# An antibody Fv against a Bradyrhizobium PilZ domain-containing protein

The target, a PilZ domain-containing protein from Bradyrhizobium: MVILPDRRKSARNPSLDDALIRFDDLSLCCVVRDITEDGAALWADQHSELPDRFTLIIPPSKTCLCSVVWRKGGWVGVKFVTE

The starting Fv, numbered sequentially along each chain: VH: QVQLQQSGAELVRPGTSVKVSCKASGYDLDRREIEWIKQRPGQGLEWIGVIFFVLDKANYNEKFRVKATLTADKSSSTAYMQLSSLTSDDSAVYFCARWPLDYWGQGTLVTVSA VL: DIVMTQAAPSVPVTPGESVSISCRSSKSFDGSNGISQLFWFLQRPGQSPQVLIYRVSNRRSGVPDRFSGSGSGTAFTLRISRVEAEDVGVYYCMQGPLLPLTFGSGTRLEIK

Predicted complex (target, then binder):
Amino acid sequence: MVILPDRRKSARNPSLDDALIRFDDLSLCCVVRDITEDGAALWADQHSELPDRFTLIIPPSKTCLCSVVWRKGGWVGVKFVTE
Amino acid sequence: QVQLQQSGAELVRPGTSVKVSCKASGYDLDRREIEWIKQRPGQGLEWIGVIFFVLDKANYNEKFRVKATLTADKSSSTAYMQLSSLTSDDSAVYFCARWPLDYWGQGTLVTVSA
Amino acid sequence: DIVMTQAAPSVPVTPGESVSISCRSSKSFDGSNGISQLFWFLQRPGQSPQVLIYRVSNRRSGVPDRFSGSGSGTAFTLRISRVEAEDVGVYYCMQGPLLPLTFGSGTRLEIK
Repeated sequence: MVILPDRRKSARNPSLDDALIRFDDLSLCCVVRDITEDGAALWADQHSELPDRFTLIIPPSKTCLCSVVWRKGGWVGVKFVTE
Repeated sequence: QVQLQQSGAELVRPGTSVKVSCKASGYDLDRREIEWIKQRPGQGLEWIGVIFFVLDKANYNEKFRVKATLTADKSSSTAYMQLSSLTSDDSAVYFCARWPLDYWGQGTLVTVSA
Repeated sequence: DIVMTQAAPSVPVTPGESVSISCRSSKSFDGSNGISQLFWFLQRPGQSPQVLIYRVSNRRSGVPDRFSGSGSGTAFTLRISRVEAEDVGVYYCMQGPLLPLTFGSGTRLEIK
């Protein structure tokens, strides 16, 4: 069972801070959790607007092309797509 | 309605720093980030980085990661770019533009001269 | 990084004629819906760049229909029919939203 931390309001971040999701002409703020070299779990308030593929922008210089592998509530699990 | 108003031209000495501003209005700043672009005289366009008002955090082109510092002040709707350790290679026009680059500031000329 | 190449640094044209400007990417870049996120900009002398075309073929509001974009994969074209004097400037392609954003080197449109 995937443990979903209560992070809707809490500032507890076990791996990384705030990041941006970019798709088309839009950007959404998200919180990154459990990031590895292969994927991450993201919390996004407006997650229902997210397409199956998008760019994850992690300040100050990291960018990941993401493919969604699961969705649960405000959480979105992604794998990083290599090109 | 959408406007990006940049600060005026700068004439500065090598080894100093300069800070360029970009005041944004007419749209939701939390939903549209500001891109910074460099253009040397007679040359093409080069992306420096992006500043997110909602986070006051930036992502950089690695080429500019040490040279440029991008910040935002959401209360004044203003994005800033600071360039450090200036050399003649930094002489250029610097543009701000909002994503997806549909509105651009007028550009700020920075001239680095001994 | 995705390299954007505009092989022609300039293209001469007679007013009223049509011209095509080419742009090539070092690899494919698909957006969220499988459509390449390719932009075309015009920079007129002394002005900021302005977007003409987004997502390969969509004209920004206010851009005349004599500007059209096409292409797929790694090869893209901007076509300008019935060229006017106001069309003089440098045309840039750009890929996004992948970071770093990367521009082609530009193609200057020159009136003969």

Every structure and every effect on binding described here comes from computation, not from experiment.

## The light-chain periphery

The first trial swaps D to S at light-chain position 30, and the change is predicted to be neutral. Neither side chain keeps a steady hold on the target from this spot in CDR-L1, so removing the charge seems to cost nothing. Elsewhere, heavy-chain V54 settles against target C29, without evident benefit. The starting design remains the running best.

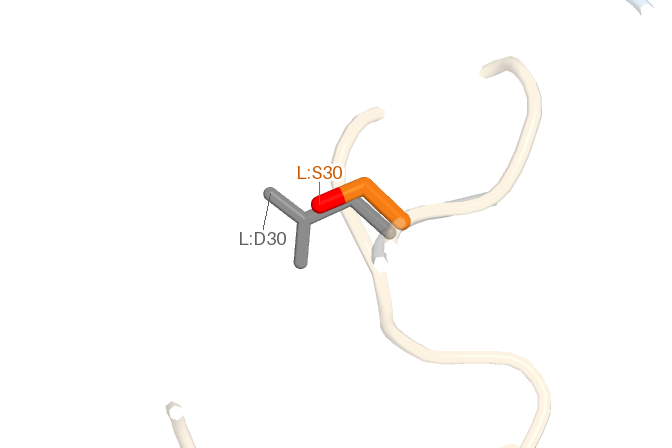
D to S at light-chain position 30, with no target residue near enough to draw; close-ups show the old side chain in gray, the new one in orange and target residues in blue. Dashes in these pictures mark polar contacts in a single prediction; the text goes by what most predictions agree on, which may be fewer bonds.

Next comes R to H at light-chain position 60, in CDR-L2. Predicted binding is essentially unchanged. Neither arginine nor histidine makes lasting contact with the target, which probably explains the indifference. We keep the arginine.

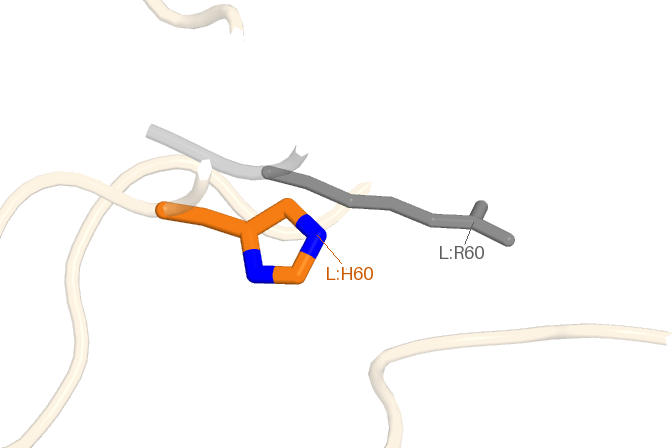
R to H at light-chain position 60, with no target residue within drawing range.

## The heavy-chain loops

Trial 3 swaps N to Y at heavy-chain position 59, and this is predicted to weaken binding greatly. The asparagine, in CDR-H2, rests against target I57 and P60 and hydrogen bonds to the backbone of target K62. With tyrosine, the complex cannot be modelled with confidence, so we have no new contacts to inspect. Plausibly, its long, rigid side chain is too much to fit against this turn of the target. We drop the swap.

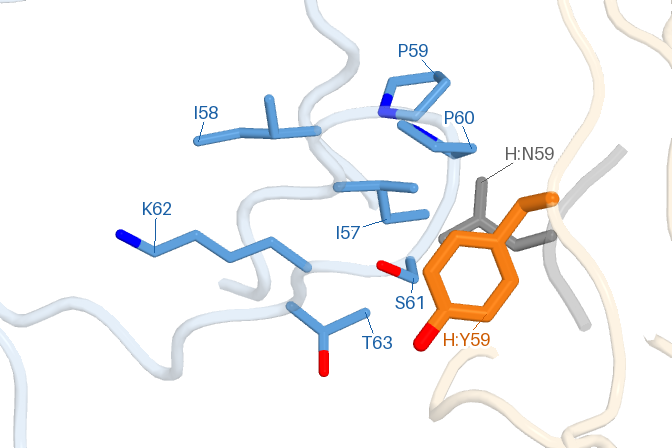
N to Y at heavy-chain position 59, beside the target stretch from I57 to T63.

In trial 4 we have P to R at heavy-chain position 100, which is predicted to be strongly deleterious. The proline, in CDR-H3, lies against target D25. An arginine beside an aspartate sounds attractive, yet no reliable binding geometry emerges. Proline also restricts its own backbone, and the loop may depend on that shape and compactness. The proline stays.

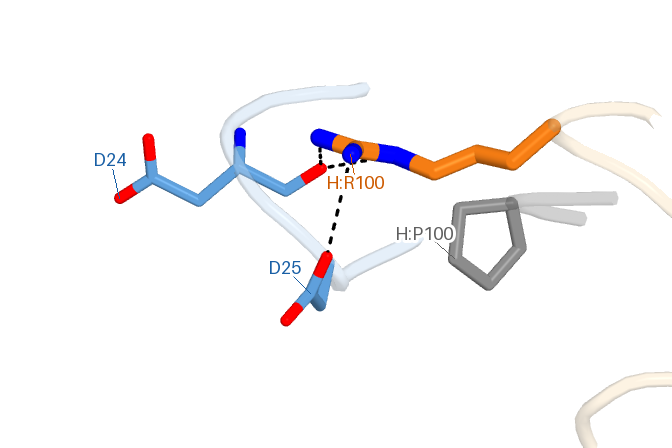
P to R at heavy-chain position 100, near target D24 and D25.

Trial 5 returns to heavy-chain position 59 with N to H. This swap is predicted to be neutral. Histidine keeps the packing on target I57 and P60, extends it to P59, S61 and K62, and trades the hydrogen bond to the K62 backbone for bonds to the P60 and S61 backbone and to T63. Meanwhile, heavy-chain E33 and light-chain P97 stop packing on target R22. The site seems to accept a modest polar ring more readily than tyrosine, but the extra contacts bring no net gain, and asparagine is retained.

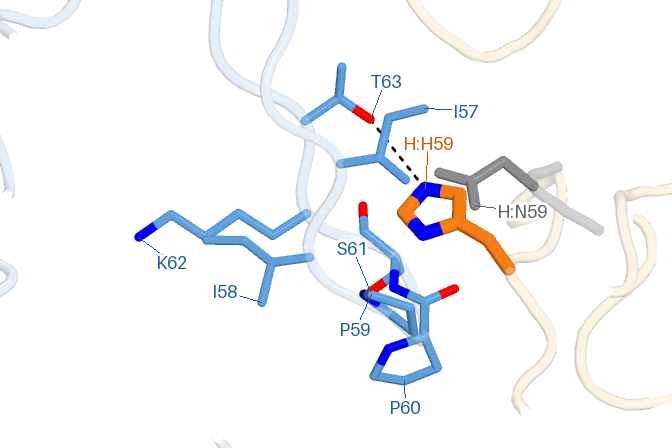
N to H at heavy-chain position 59, with target I57, P59, P60, S61, K62 and T63 among the residues drawn.

Trial 6 pairs two heavy-chain swaps, R to K at position 31 and V to I at position 50. Together they are predicted to leave binding about where it is. The arginine only grazes the target around L26 to L28, while the lysine makes a backbone-to-backbone hydrogen bond with target S27, a bond that needs no particular side chain. Valine brushes target R22, and isoleucine brushes both R22 and I57. These are conservative changes at marginal contacts, and neither is carried forward.

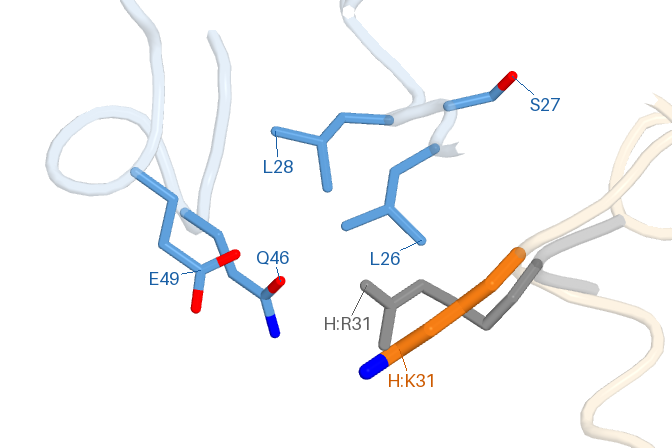
R to K at heavy-chain position 31, near target L26, S27, L28, Q46 and E49.

## The light-chain loops and the target's strands

Trial 7 swaps L to H at light-chain position 99, and the prediction is that binding strengthens greatly. Leucine, in CDR-L3, packs against target I57 and T63. Histidine preserves that packing and adds a backbone hydrogen bond to T63. Across on the heavy chain, N59 and E62 both gain hydrogen bonds to target S61. A flat, polar ring may suit a surface that mixes isoleucine with threonine, helping both chains settle around this turn. This design becomes the running best.

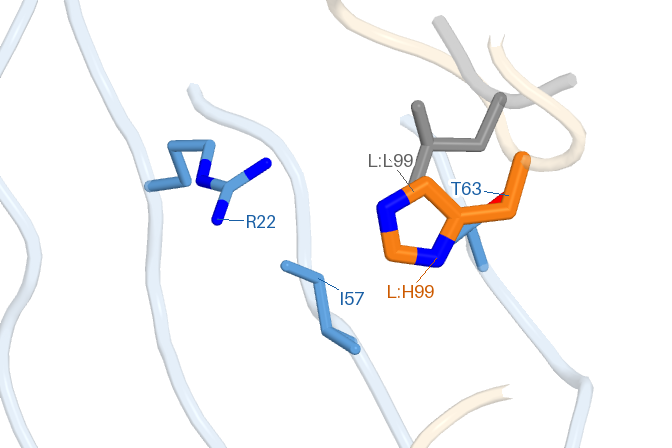
L to H at light-chain position 99, with target R22, I57 and T63.

Trial 8 combines Q to S at light-chain position 37 with G to R at light-chain position 96. The pair is predicted to be severely deleterious. The glutamine hydrogen bonds to the backbone of target D24, and the glycine lies just within reach of target R22. No trustworthy pose is found for the variant. Serine may be too short to reach D24, and arginine may bring bulk and like charge too close to R22, but we cannot separate the two effects. Both swaps are discarded.

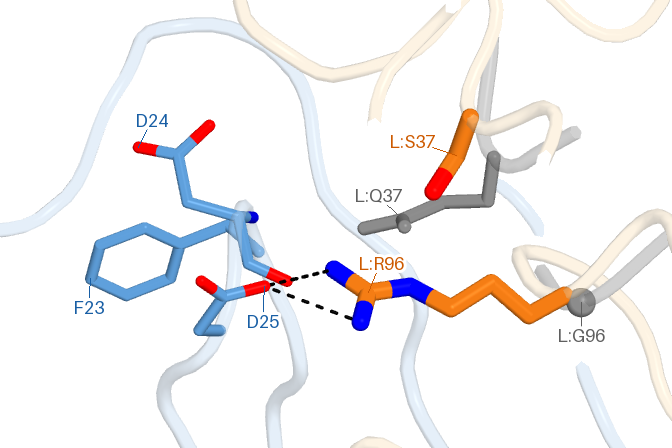
G to R at light-chain position 96 and Q to S at light-chain position 37, near target F23, D24 and D25.

Now take P to L at light-chain position 97, in trial 9. It is predicted to be beneficial. The proline makes a backbone hydrogen bond to target T55; leucine keeps it and also reaches target L65. In addition, light-chain L98 now packs on target C64, and light-chain I35 on target R53 and F54. The likely advantage is a hydrophobic side chain covering a hydrophobic strand residue without disturbing the backbone bond. L97 joins H99 in the running best.

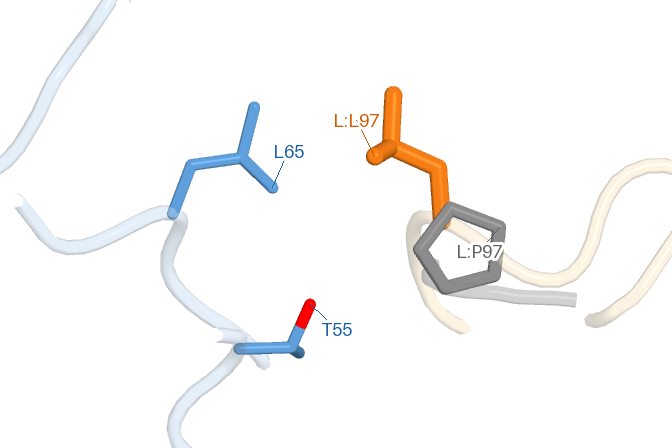
P to L at light-chain position 97, with target T55 and L65.

Trial 10 swaps I to K at light-chain position 35, in CDR-L1, with no appreciable effect on predicted binding. The isoleucine's packing on target R53 and F54 disappears, and lysine finds no stable partner. Light-chain L98 also loses target C64 and L65, while light-chain S32 gains a hydrogen bond to target D24 and heavy-chain N59 one to the target K62 backbone. Gains and losses may cancel, so the isoleucine looks dispensable, though it stays in the running best.

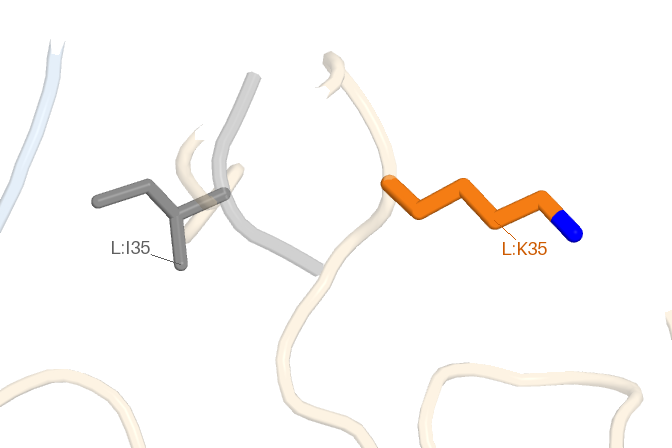
I to K at light-chain position 35, with the old binder laid onto the new pose and no target residue close enough to draw.

Trial 11 tries S to N at light-chain position 32. A neutral effect is predicted. Serine skims target R53, L65, V81 and E83, and asparagine skims only R53. With such faint contact, exchanging one small polar residue for another seems to matter little. We keep the serine.

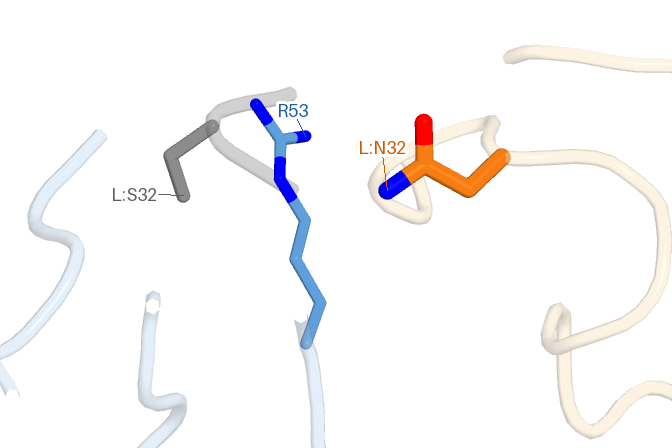
S to N at light-chain position 32, beside target R53, with the old binder laid onto the new pose.

## The charged patch from target R22 to D25

Trial 12 changes two neighbors in CDR-H3, W to Y at heavy-chain position 99 and P to N at heavy-chain position 100. These are predicted to weaken binding sharply. Tryptophan lies against target R22 and D25, and proline against D25; the variant has no dependable modelled fit. A broad indole ring is a good partner for arginine, and tyrosine offers less surface. But replacing the proline alone was already deleterious in trial 4, so we cannot assign the loss to the tyrosine. The running best is unchanged.

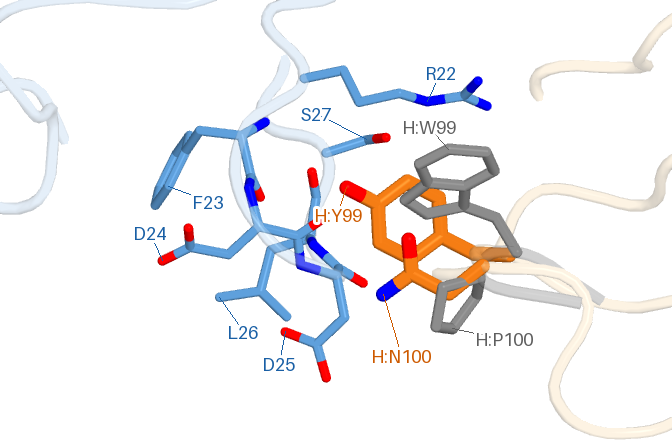
W to Y and P to N at heavy-chain positions 99 and 100, with the variant laid onto the earlier design's pose beside target R22 to S27.

Trial 13 puts P to S at heavy-chain position 100 together with R to E at light-chain position 55. The combination is predicted to be highly deleterious. Proline's packing on target D25 goes, as do the arginine's packing and salt bridge with target D24, and neither replacement holds on to the target. The binder shifts, and heavy-chain E33 and E35 lose their salt bridges to target R22. Glutamate near two aspartates is probably repelled, although the missing proline could account for the damage too. Neither swap is kept.

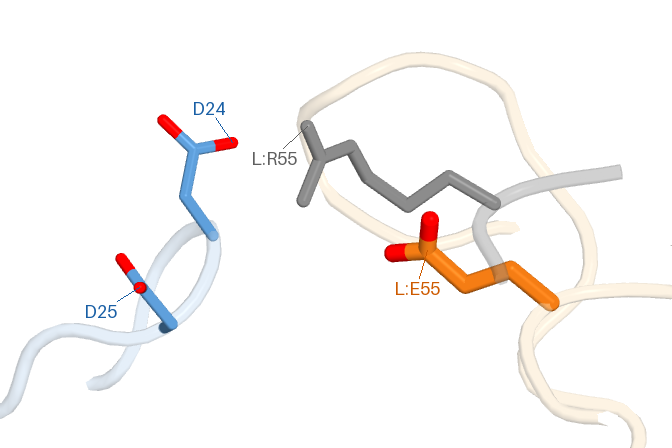
R to E at light-chain position 55, near target D24 and D25.

In trial 14, E to W at heavy-chain position 33 comes with N to T at light-chain position 33. Binding is predicted to weaken substantially. The glutamate forms a salt bridge with target R22 and a hydrogen bond to target S27; tryptophan offers only packing, on target L20 and S27. The asparagine packs on target R53 and makes hydrogen bonds involving R53 and the target C66 backbone, whereas threonine hardly reaches R53 and F54. A new hydrogen bond from light-chain H99 to target R22 does not make up the difference. Both swaps remove polar contacts, so either could be responsible, and we keep neither.

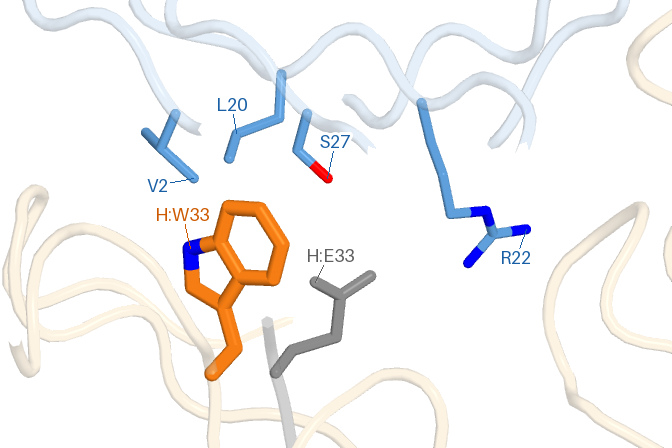
E to W at heavy-chain position 33, with target V2, L20, R22 and S27.

Trial 15 swaps R to H at heavy-chain position 32, and is predicted to be neutral. The arginine's salt bridge to target D25 is lost. Histidine instead rests on target M1, and heavy-chain R31 picks up contacts with target M1 and V2. Those may compensate, or this salt bridge may simply contribute little. The arginine remains.

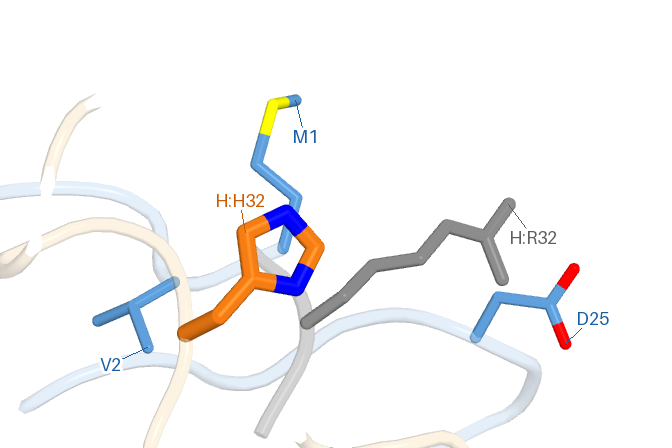
R to H at heavy-chain position 32, with target M1, V2 and D25.

## CDR-H2 and CDR-L1

Trial 16 combines F to I at heavy-chain position 52 with D to S at light-chain position 30. The pair is predicted to strengthen binding. Phenylalanine packs on target L20 and I57, while the smaller isoleucine touches only L20. Serine makes a backbone hydrogen bond to target R53, where aspartate had no steady contact. Heavy-chain E33 and Y60 gain packing on target L20 and P60, respectively, and heavy-chain N59 bonds to the target K62 backbone, though heavy-chain L55 lets go of target L20 and C29. Perhaps the smaller side chain lets the heavy chain reseat. The serine swap was neutral in trial 1, but in a different background and without this bond, so neither swap earns sole credit. Both enter the running best.

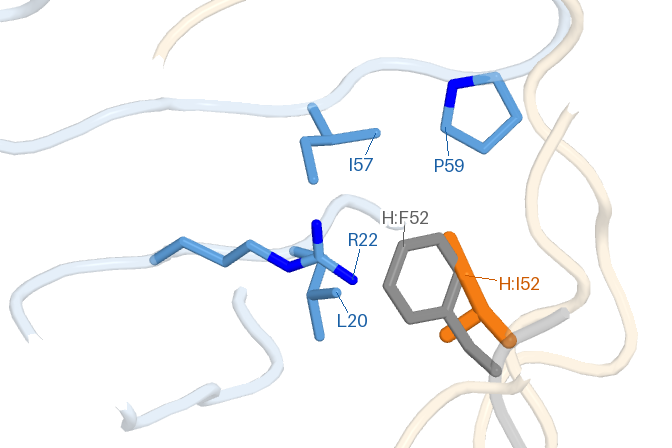
F to I at heavy-chain position 52, with target L20, R22, I57 and P59.

Trial 17 swaps S to V at light-chain position 28. The predicted effect is neutral. Both side chains merely graze target E83, so the added hydrophobic surface presumably has little to bury itself against. The serine is retained.

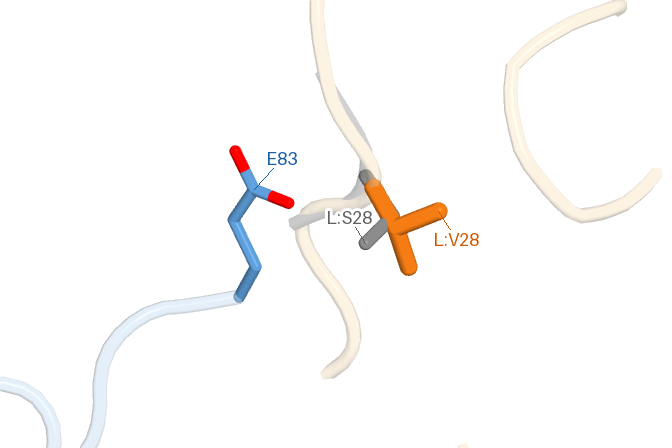
S to V at light-chain position 28, near target E83.

## The design and its interface

The overall best is the design from trial 16, which is predicted to bind far more strongly than the start and has a confidently modelled interface. It carries F to I at heavy-chain position 52 and, on the light chain, D to S at position 30, P to L at position 97 and L to H at position 99.

Its sequence: VH: QVQLQQSGAELVRPGTSVKVSCKASGYDLDRREIEWIKQRPGQGLEWIGVIIFVLDKANYNEKFRVKATLTADKSSSTAYMQLSSLTSDDSAVYFCARWPLDYWGQGTLVTVSA VL: DIVMTQAAPSVPVTPGESVSISCRSSKSFSGSNGISQLFWFLQRPGQSPQVLIYRVSNRRSGVPDRFSGSGSGTAFTLRISRVEAEDVGVYYCMQGLLHPLTFGSGTRLEIK

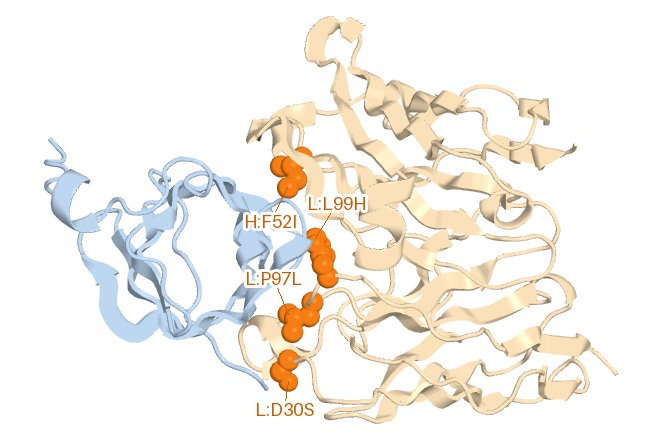
The whole final complex, with the target in pale blue, the binder in pale orange and the side chains that differ from the start as orange spheres.

So what does this target want? Around target R22, the predictions favor keeping the acidic heavy-chain E33 and E35 and the broad aromatic W99. Against target D24 and D25, they favor proline at heavy-chain position 100, with light-chain Q37 and R55 alongside. The proline is the best supported of these, since the others were changed only in pairs or not at all.

Along target T55 to L65, the predictions favor packing combined with backbone hydrogen bonds: a polar ring at light-chain position 99 against I57 and T63, a leucine at light-chain position 97 over L65, and asparagine or histidine at heavy-chain position 59. Isoleucine at heavy-chain position 52, on target L20, is favored in combination with serine at light-chain position 30, beside target R53.

The predictions argue against tyrosine at heavy-chain position 59, against replacing the CDR-H3 proline and, less certainly, against placing like charges beside target R22 or D24. They give little reason to spend swaps on positions that only skim the target.